User: The target is a DUF309 domain-containing protein from Sulfitobacter.

Target sequence: MPPYAYVPGQNARHPEDWFDQIKGSVTSGMSASALAQTQAFQAGLAYLKAGYFWECHEVLEAVWLQTPQETPEREMVQAFIQLANAQLKVRMNRPKAARRLCGIVQDHLQHLSGKGAILGQRPEDVQMILDEVRITLQ

Starting binder: MISEEQIERIILRFGIDYDEESIELLRRFLENLGSNEELYKKFKEKFDLADEEVEELAEFYRRLQ

Structure prediction before any mutation:
């Protein structure tokens, strides 16, 4: 875990190279199964759960860059990144931005509906997290 | 100047809308970095961004160049 969760406007950014080792776990040409097993993907999911939202989107970008265009895997990583961004906006006390981002996540989950597990993750489990975030924004 | 891939990275990283109007506003903002206060304010307000986030976005864009 990083030593603190970065929240823009509230504390200092991490050093530029802080996540280079974790991001380096992702290489070109990886299958969907290999991407799901990377340190970057696993850390990104752990960060999201633990409230390290900026850090989540930082490491998940490395995974996203190696997903093929127009695939469910790419859209699933986008959904996780935008869900992290939405929760970061909640921490920044920017509910308008948070609601907008929740709408984006909802659209991704609708597109992923009925596809089963993607990168080992079920869209309905992501939906449960989104629902909790949206309840806090009412 | 800025490629479609670079736009996509910025959109995803900073939580900007994917619609064409939003993408066009982002392109205009990046083409006029530091030179158009009204565009800066419009961009920041549209996406409800903190000053720190706009700074990060500008730094990220410059690194992509």
């Amino acid at each position: 875990m990083p030593p603190y969760a970065y929240v823009p406007g509230q504390n200092a950014r991490h050093p530029e190279d802080w996540f280079d080792q974790i991001k380096g776990s992702v290489t070109s040409g990886m299958s969907a199964s290999a991407l799901a097993q990377t340190q970057a993907f696993q850390a990104g999911l752990a960060y999201l759960k633990a409230g390290y939202f900026w850090e989540c989107h930082e490491v998940l970008e490395a995974v996203w860059l190696q997903t093929p265009q127009e695939t469910p895997e790419r859209e699933m990583v986008q959904a996780f990144i935008q869900l992290a961004n939405a929760q970061l906006k909640v921490r920044m006390n920017r509910p308008k931005a948070a609601r907008r981002l929740c709408g984006i996540v909802q659209d991704h989950l609708q597109h992923l509906s009925g596809k089963g597990a993607i990168l080992g993750q079920r869209p309905e489990d992501v939906q449960m997290i989104l629902d909790e975030v949206r309840i806090t924004l009412q | 100047m800025i490629s479609e891939e670079q736009i996509e990275r910025i959109i995803l990283r900073f939580g900007i809308d994917y619609d064409e109007e939003s993408i066009e506003l982002l392109r205009r903002f990046l083409e006029n970095l530091g030179s158009n206060e009204e565009l800066y304010k419009k961009f920041k307000e549209k996406f409800d961004l903190a000053d720190e986030e706009v700074e990060e976005l500008a730094e990220f864009y410059r690194r992509l160049q």

Reply: The structures and effects discussed here are a structural model's predictions, plausible but untested by experiment.

User: What do F47D, L49A and E52Q do to the binder in the first trial?

Reply: The design ranks lower than the parent sequence, the best so far. D47 gains a salt bridge to target R100, Q52 adds packing on target P8, and position 49 stays peripheral. Binder E56 loses its hydrogen bond to target W54, which may offset those gains.

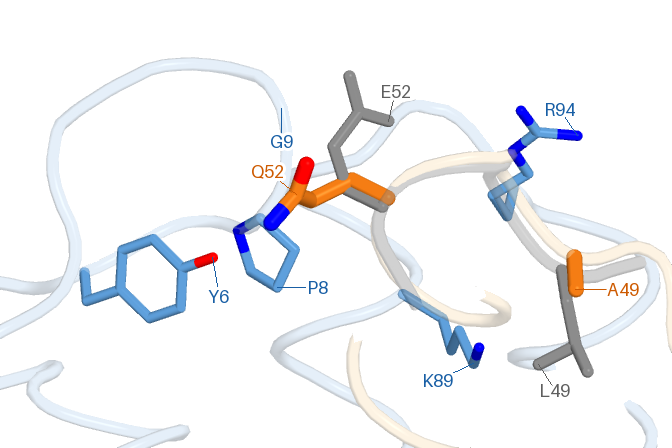
E52Q and L49A near target P8, G9 and R94, with old side chains gray, new ones orange and target residues blue. Each close-up shows one of several predicted models, with close polar atoms joined by dashes; the text follows the consensus of the predictions, so the two can differ.

User: What about R13K with E52Y?

Reply: Binding is predicted to diminish sharply. Binder R13, in helix 1, pairs with target E58 and E61. Lysine keeps only the E58 bridge and sits near the target's own positive R13, so arginine's longer, forked tip may suit this acidic patch better. Y52 adds contacts with target P8 and M92 but could share the blame.

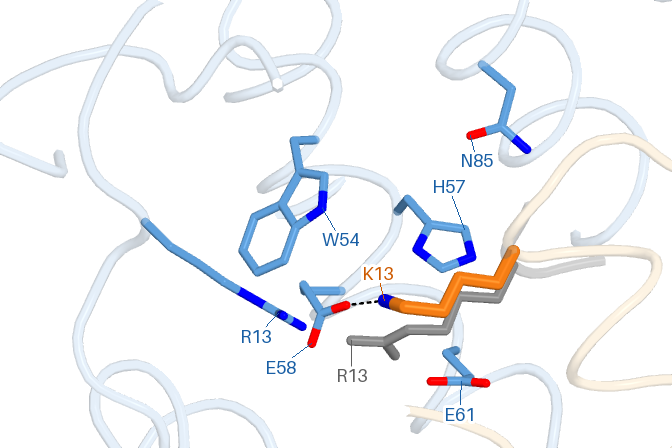
R13K beside target R13, H57, E58 and E61.

User: And I16D with E53W?

Reply: This is a much poorer predicted binder. W53, in helix 4, packs more widely but gives up glutamate's salt bridge to target K89. D16 pairs with target R100, while binder G15 and D17 lose their hold on it, so the loop seems only to swap partners.

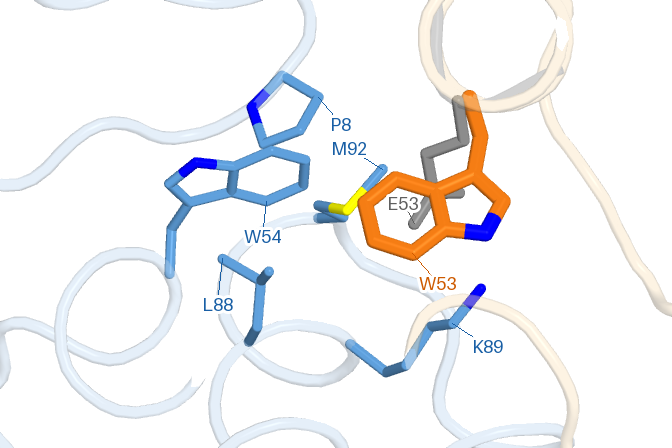
E53W among target P8, W54, L88, K89 and M92.

User: How do L12K, E59R and R63H fare?

Reply: They make the design less likely to bind, by the model. Binder L12 nestles among target W64, Q78, I81 and Q82; lysine loses the I81 and Q82 packing and brings charge to a partly greasy site. R59 faces target R13 with like charge, though it takes over the bridge to target E16 that H63 drops.

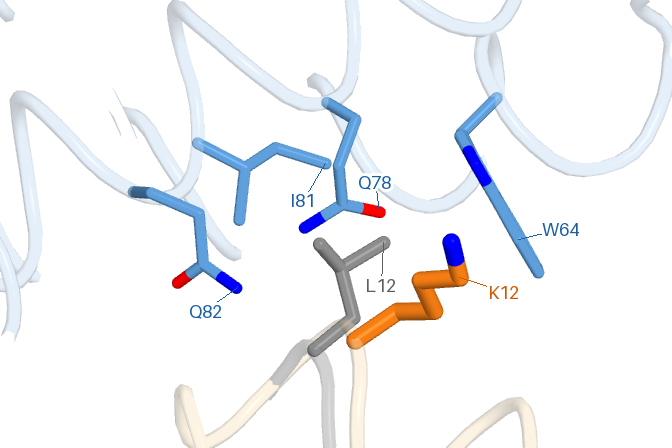
L12K against target W64, Q78, I81 and Q82.

User: What happens with D17N and A50I?

Reply: The design ranks higher and becomes the parent sequence. Loop residue A50 only grazes the target, whereas isoleucine packs on target P8 and M92, plausibly filling a hydrophobic gap. N17 stays against target R100, with a hydrogen bond replacing the salt bridge. Neither change can be credited alone.

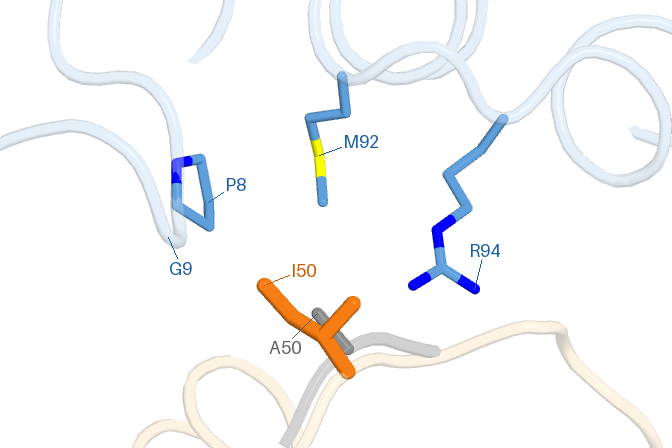
A50I near target P8, G9, M92 and R94.

User: What if R9L, I11K and L12I go into helix 1?

Reply: It ranks far lower. L9 still lies on target W64 and L65 but cannot form arginine's salt bridge with target E61. I12 no longer packs on target Q82, and position 11 remains marginal. Binder E8 also loses its bridge to target R74, so the helix probably sits less securely.

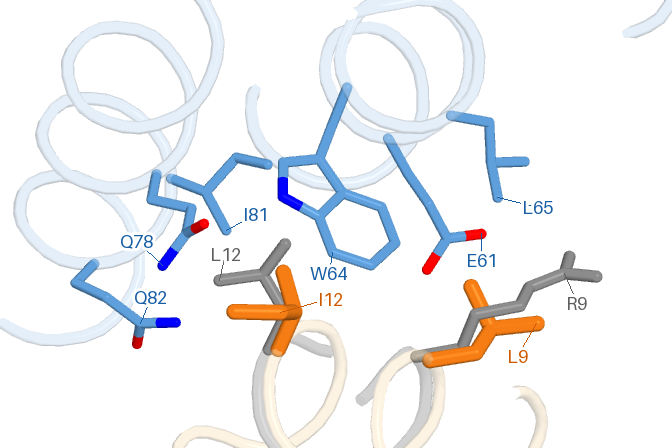
L12I and R9L beside target E61, W64, L65 and I81.

User: How about R13Y, I16Q and F47L?

Reply: The model makes this far less likely to bind. Y13 rests on target H57 without bridging to target E58 or E61. L47 loses the backbone hydrogen bond to target R100, and binder N17 loses its bond there too. Q16 makes little contact. The missing charge at 13 is a likely contributor.

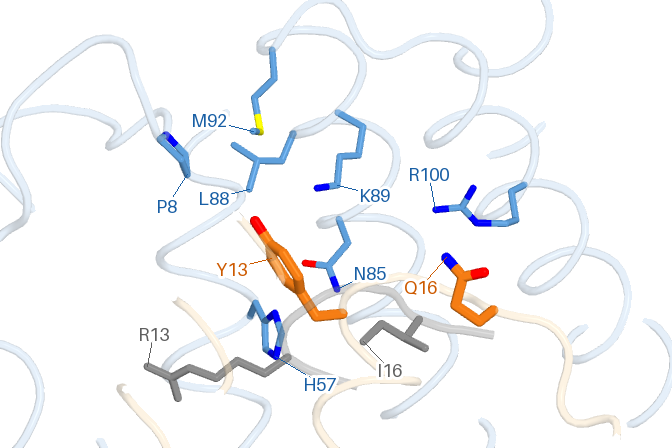
R13Y and I16Q with target H57, N85 and R100.

User: What comes of Y18Q with E53L?

Reply: A much poorer predicted binder. The shorter Q18 loses tyrosine's hydrogen bond to target Q78. L53 preserves packing on target P8 and M92 but, like tryptophan, cannot pair with target K89, suggesting that this site wants a negative charge.

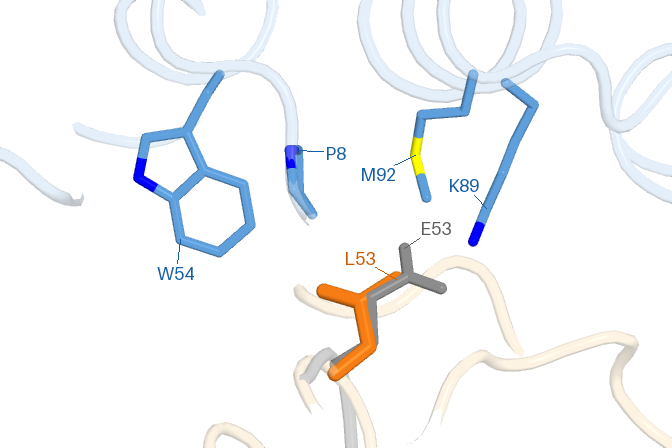
E53L near target P8, K89 and M92.

User: And E8A, L49I and F60L?

Reply: Together they are predicted to diminish binding greatly. A8 still touches target W64 but forfeits the salt bridge to target R74. Positions 49 and 60 hardly meet the target, although shrinking F60 might disturb the binder's own packing.

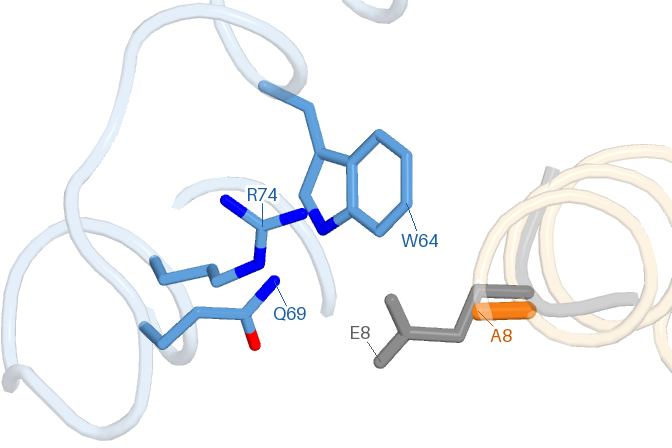
E8A beside target W64, Q69 and R74.

User: What does a trial of N17Q and I50T show?

Reply: The design ranks far below the parent sequence. Q17 remains against target R100 without the hydrogen bond. The smaller, polar T50 leaves target P8 and M92 for target R94. This supports the value of the N17 and I50 pair without separating them.

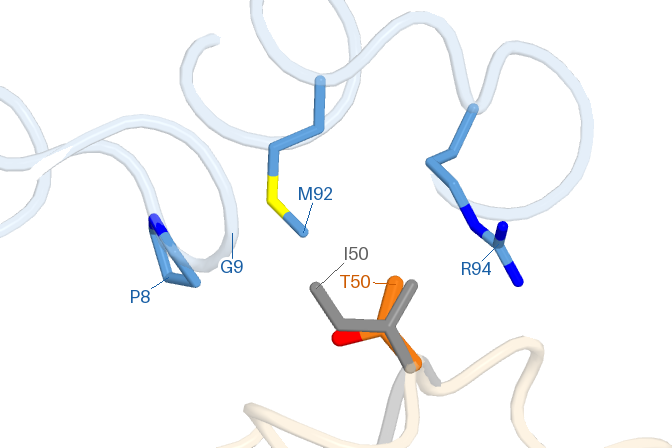
I50T near target P8, M92 and R94.

User: What about R9I and E59N?

Reply: Binding becomes much less likely, by the model. Isoleucine, like leucine at 9, keeps the packing on target W64 and L65 but loses the E61 bridge. Neutral N59 lets go of target R13. Hydrophobic contact at 9 seems a poor substitute for charge pairing.

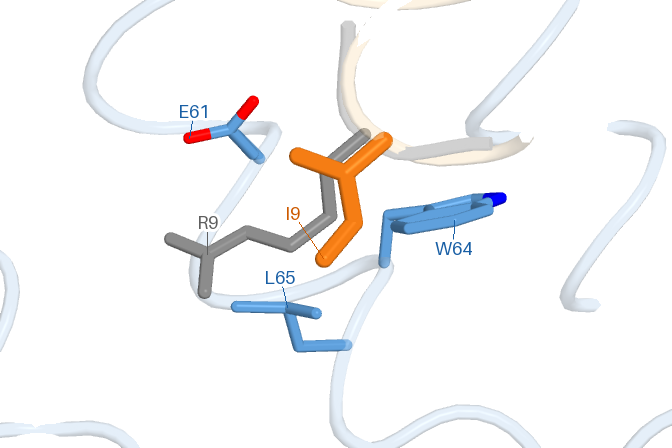
R9I against target E61, W64 and L65.

User: How does L12F with E56V compare?

Reply: It is a poorer predicted binder. F12 retains most of leucine's contacts but misses target I81, perhaps because a rigid ring fits less well. V56 packs on target R13 and W54 but loses glutamate's hydrogen bond to target Y6, which binder E52 picks up.

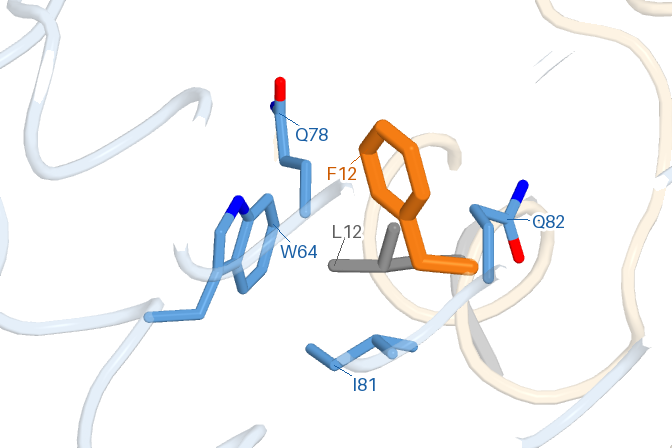
L12F among target W64, Q78, I81 and Q82.

User: And R13H with E56Q?

Reply: This ranks lower. H13 gives up the salt bridges but hydrogen-bonds to target E61, while Q56 keeps the bond to target Y6. That surviving polar link to E61 may be why the drop is smaller than with lysine or tyrosine at 13, though the accompanying changes differ.

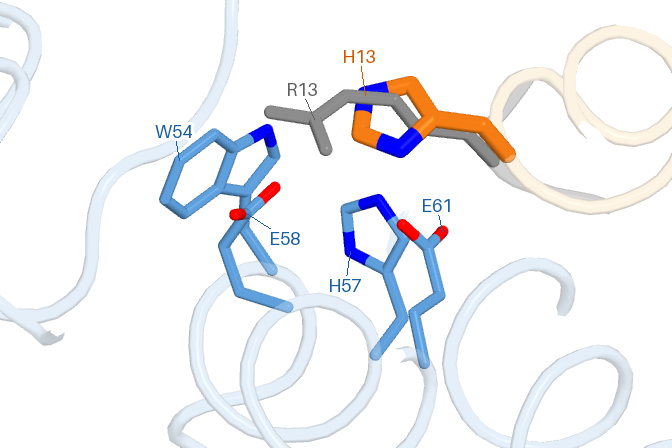
R13H beside target H57, E58 and E61.

User: What do R13W, I16V and N17V do?

Reply: They are predicted to diminish binding severely. W13, like tyrosine, leans on target H57 and leaves target E58 and E61 without its charge. V17 loses target R100, and both valines merely brush target I104. Helix 1 and the following loop thus each lose a polar anchor.

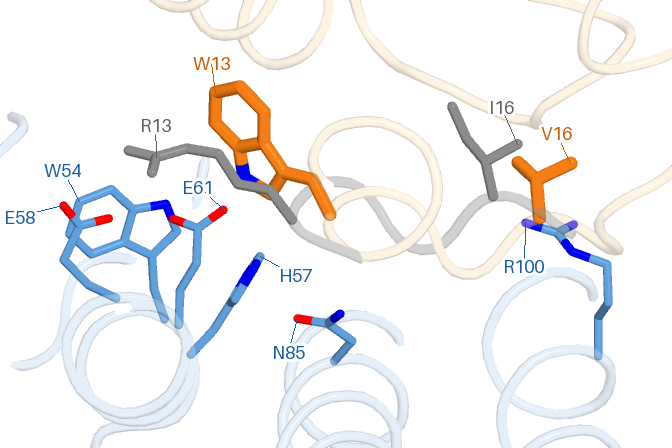
R13W and I16V with target H57, E58, E61 and R100.

User: What if N17V comes with F60M and R63G?

Reply: That design ranks far lower. V17 packs on target R100 but has no side-chain group to hydrogen-bond with it, and M60 stays marginal. G63 loses the salt bridge to target E16, and glycine may also loosen helix 4.

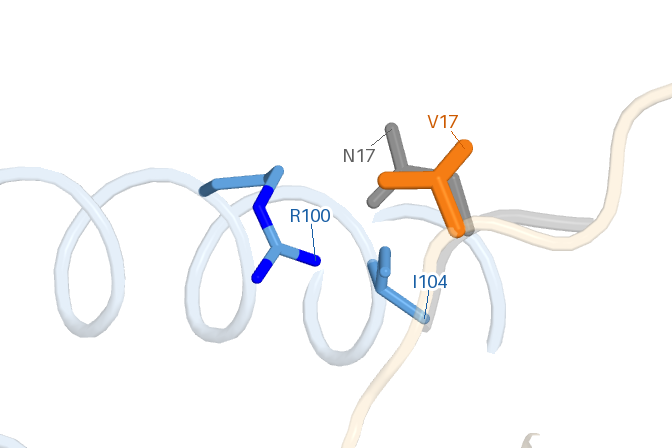
N17V near target R100 and I104.

User: How about E56H, A58V and R63K?

Reply: These are predicted to boost binding, and all carry into the new parent sequence. H56 trades target Y6 for a hydrogen bond to target R13 and packing on target W54. K63 preserves the bridge to target E16, and V58 makes no lasting contact. Elsewhere, binder I16 and Y18 engage target Q82, and Y18 bonds to target H108. Histidine's polar ring may suit its site, but its share of the gain is unknown.

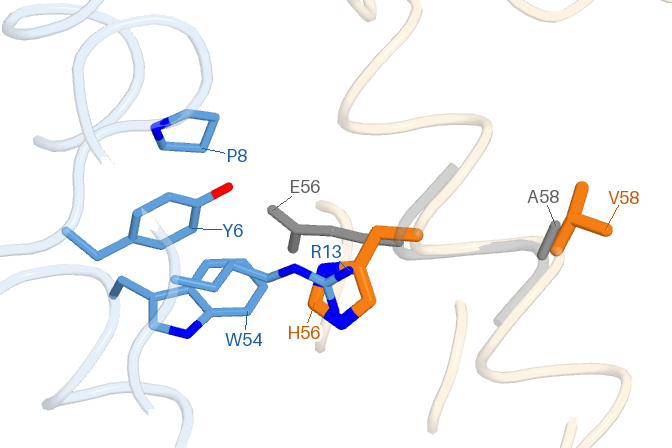
E56H and A58V with target Y6, P8, R13 and W54.

User: What about S35K, E37P and R62K?

Reply: The design ranks about the same, and the parent sequence stays. None of these positions holds a stable contact with the target before or after, which probably explains the tolerance.

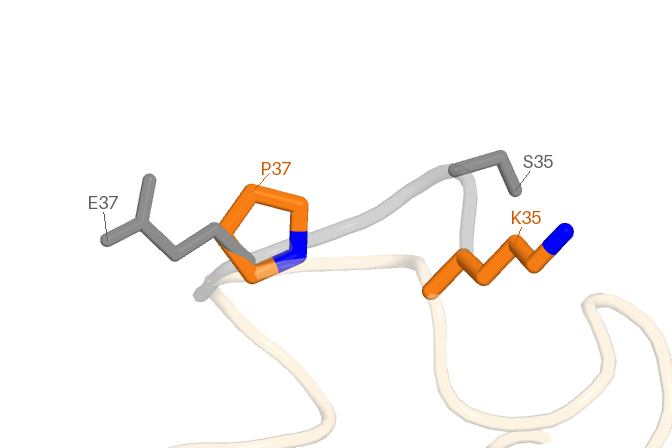
S35K and E37P, with the old binder overlaid on the new pose and no target residue close enough to show.

User: And S3T with I16V?

Reply: By the model, it is far less likely to bind. Position 3 stays off the interface. V16 loses the backbone hydrogen bond to target Q82, and binder Y18 comes away from target Q82, I104 and H108. Isoleucine's extra carbon may help position this loop.

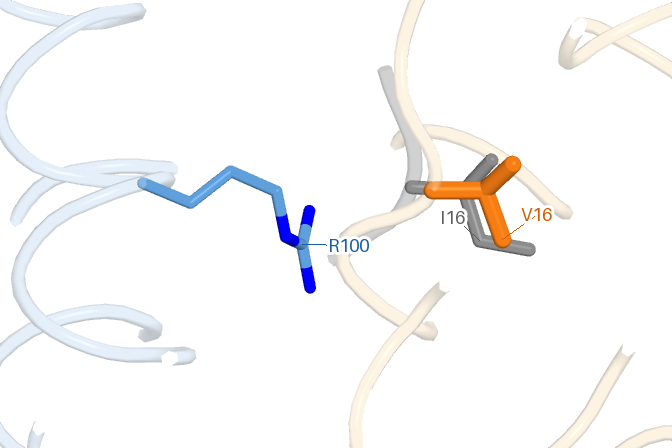
I16V near target R100.

User: What do Q6M, I11A and L49M do?

Reply: Predicted binding is essentially unchanged, so they are not kept. Position 6 is off the interface, A11 only skims target Q82, and M49 skims target K89 and R94. Binder I16 and Y18 lose contacts with target Q82 here too, so that loss alone seems not to explain the previous trial.

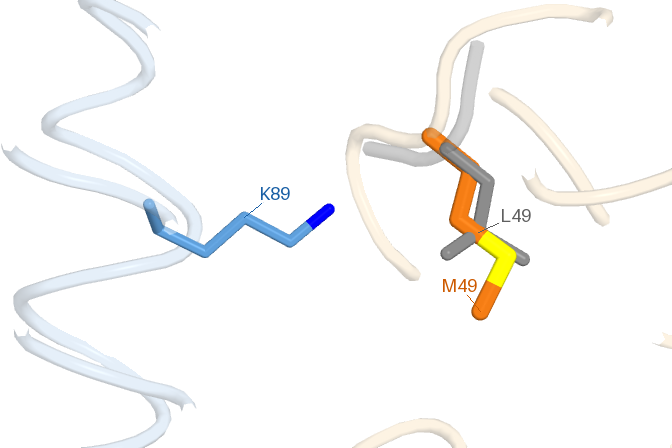
L49M near target K89.

User: Which design is best overall?

Reply: The one carrying D17N, A50I, E56H, A58V and R63K, which ranks higher than the start and has a confidently predicted interface.

Final binder: MISEEQIERIILRFGINYDEESIELLRRFLENLGSNEELYKKFKEKFDLIDEEVEHLVEFYRKLQ

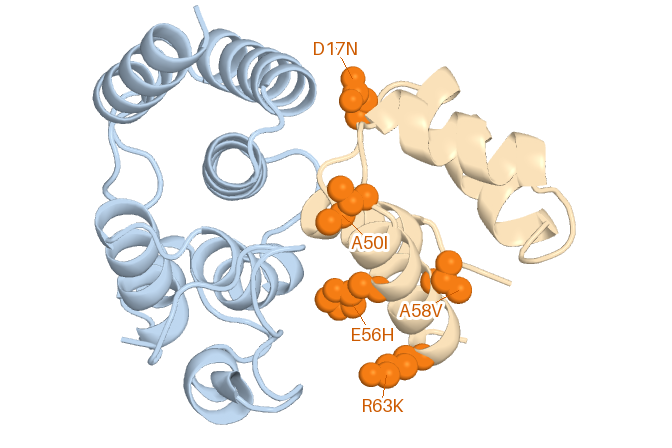
The final complex, target pale blue and binder pale orange, with side chains that differ from the start as orange spheres.

User: What does this target want from a binder?

Reply: The predictions favor matched charges around a few snug hydrophobic contacts, though changes came in groups, so individual roles are inferred. In helix 1, they favor E8 facing target R74, R9 and R13 facing the target's E58 and E61 patch, and L12 against target W64 and I81. In the following loop, they favor I16, a small polar N17 for target R100, and Y18 reaching target Q78, I104 and H108.

Further along, they favor binder F47 against target R100, acidic D48 by target R94, and hydrophobic I50 on target P8 and M92. Helix 4 does best with acidic E53 for target K89, H56 between target R13 and W54, acidic E59 for target R13, and a positive residue at 63 for target E16.

The predictions disfavor trading these salt bridges for hydrophobic bulk, replacing binder R13 even with lysine, reshaping L12, or shortening I16. Binder positions 6, 35, 37 and 62, away from the interface, appear to leave more freedom.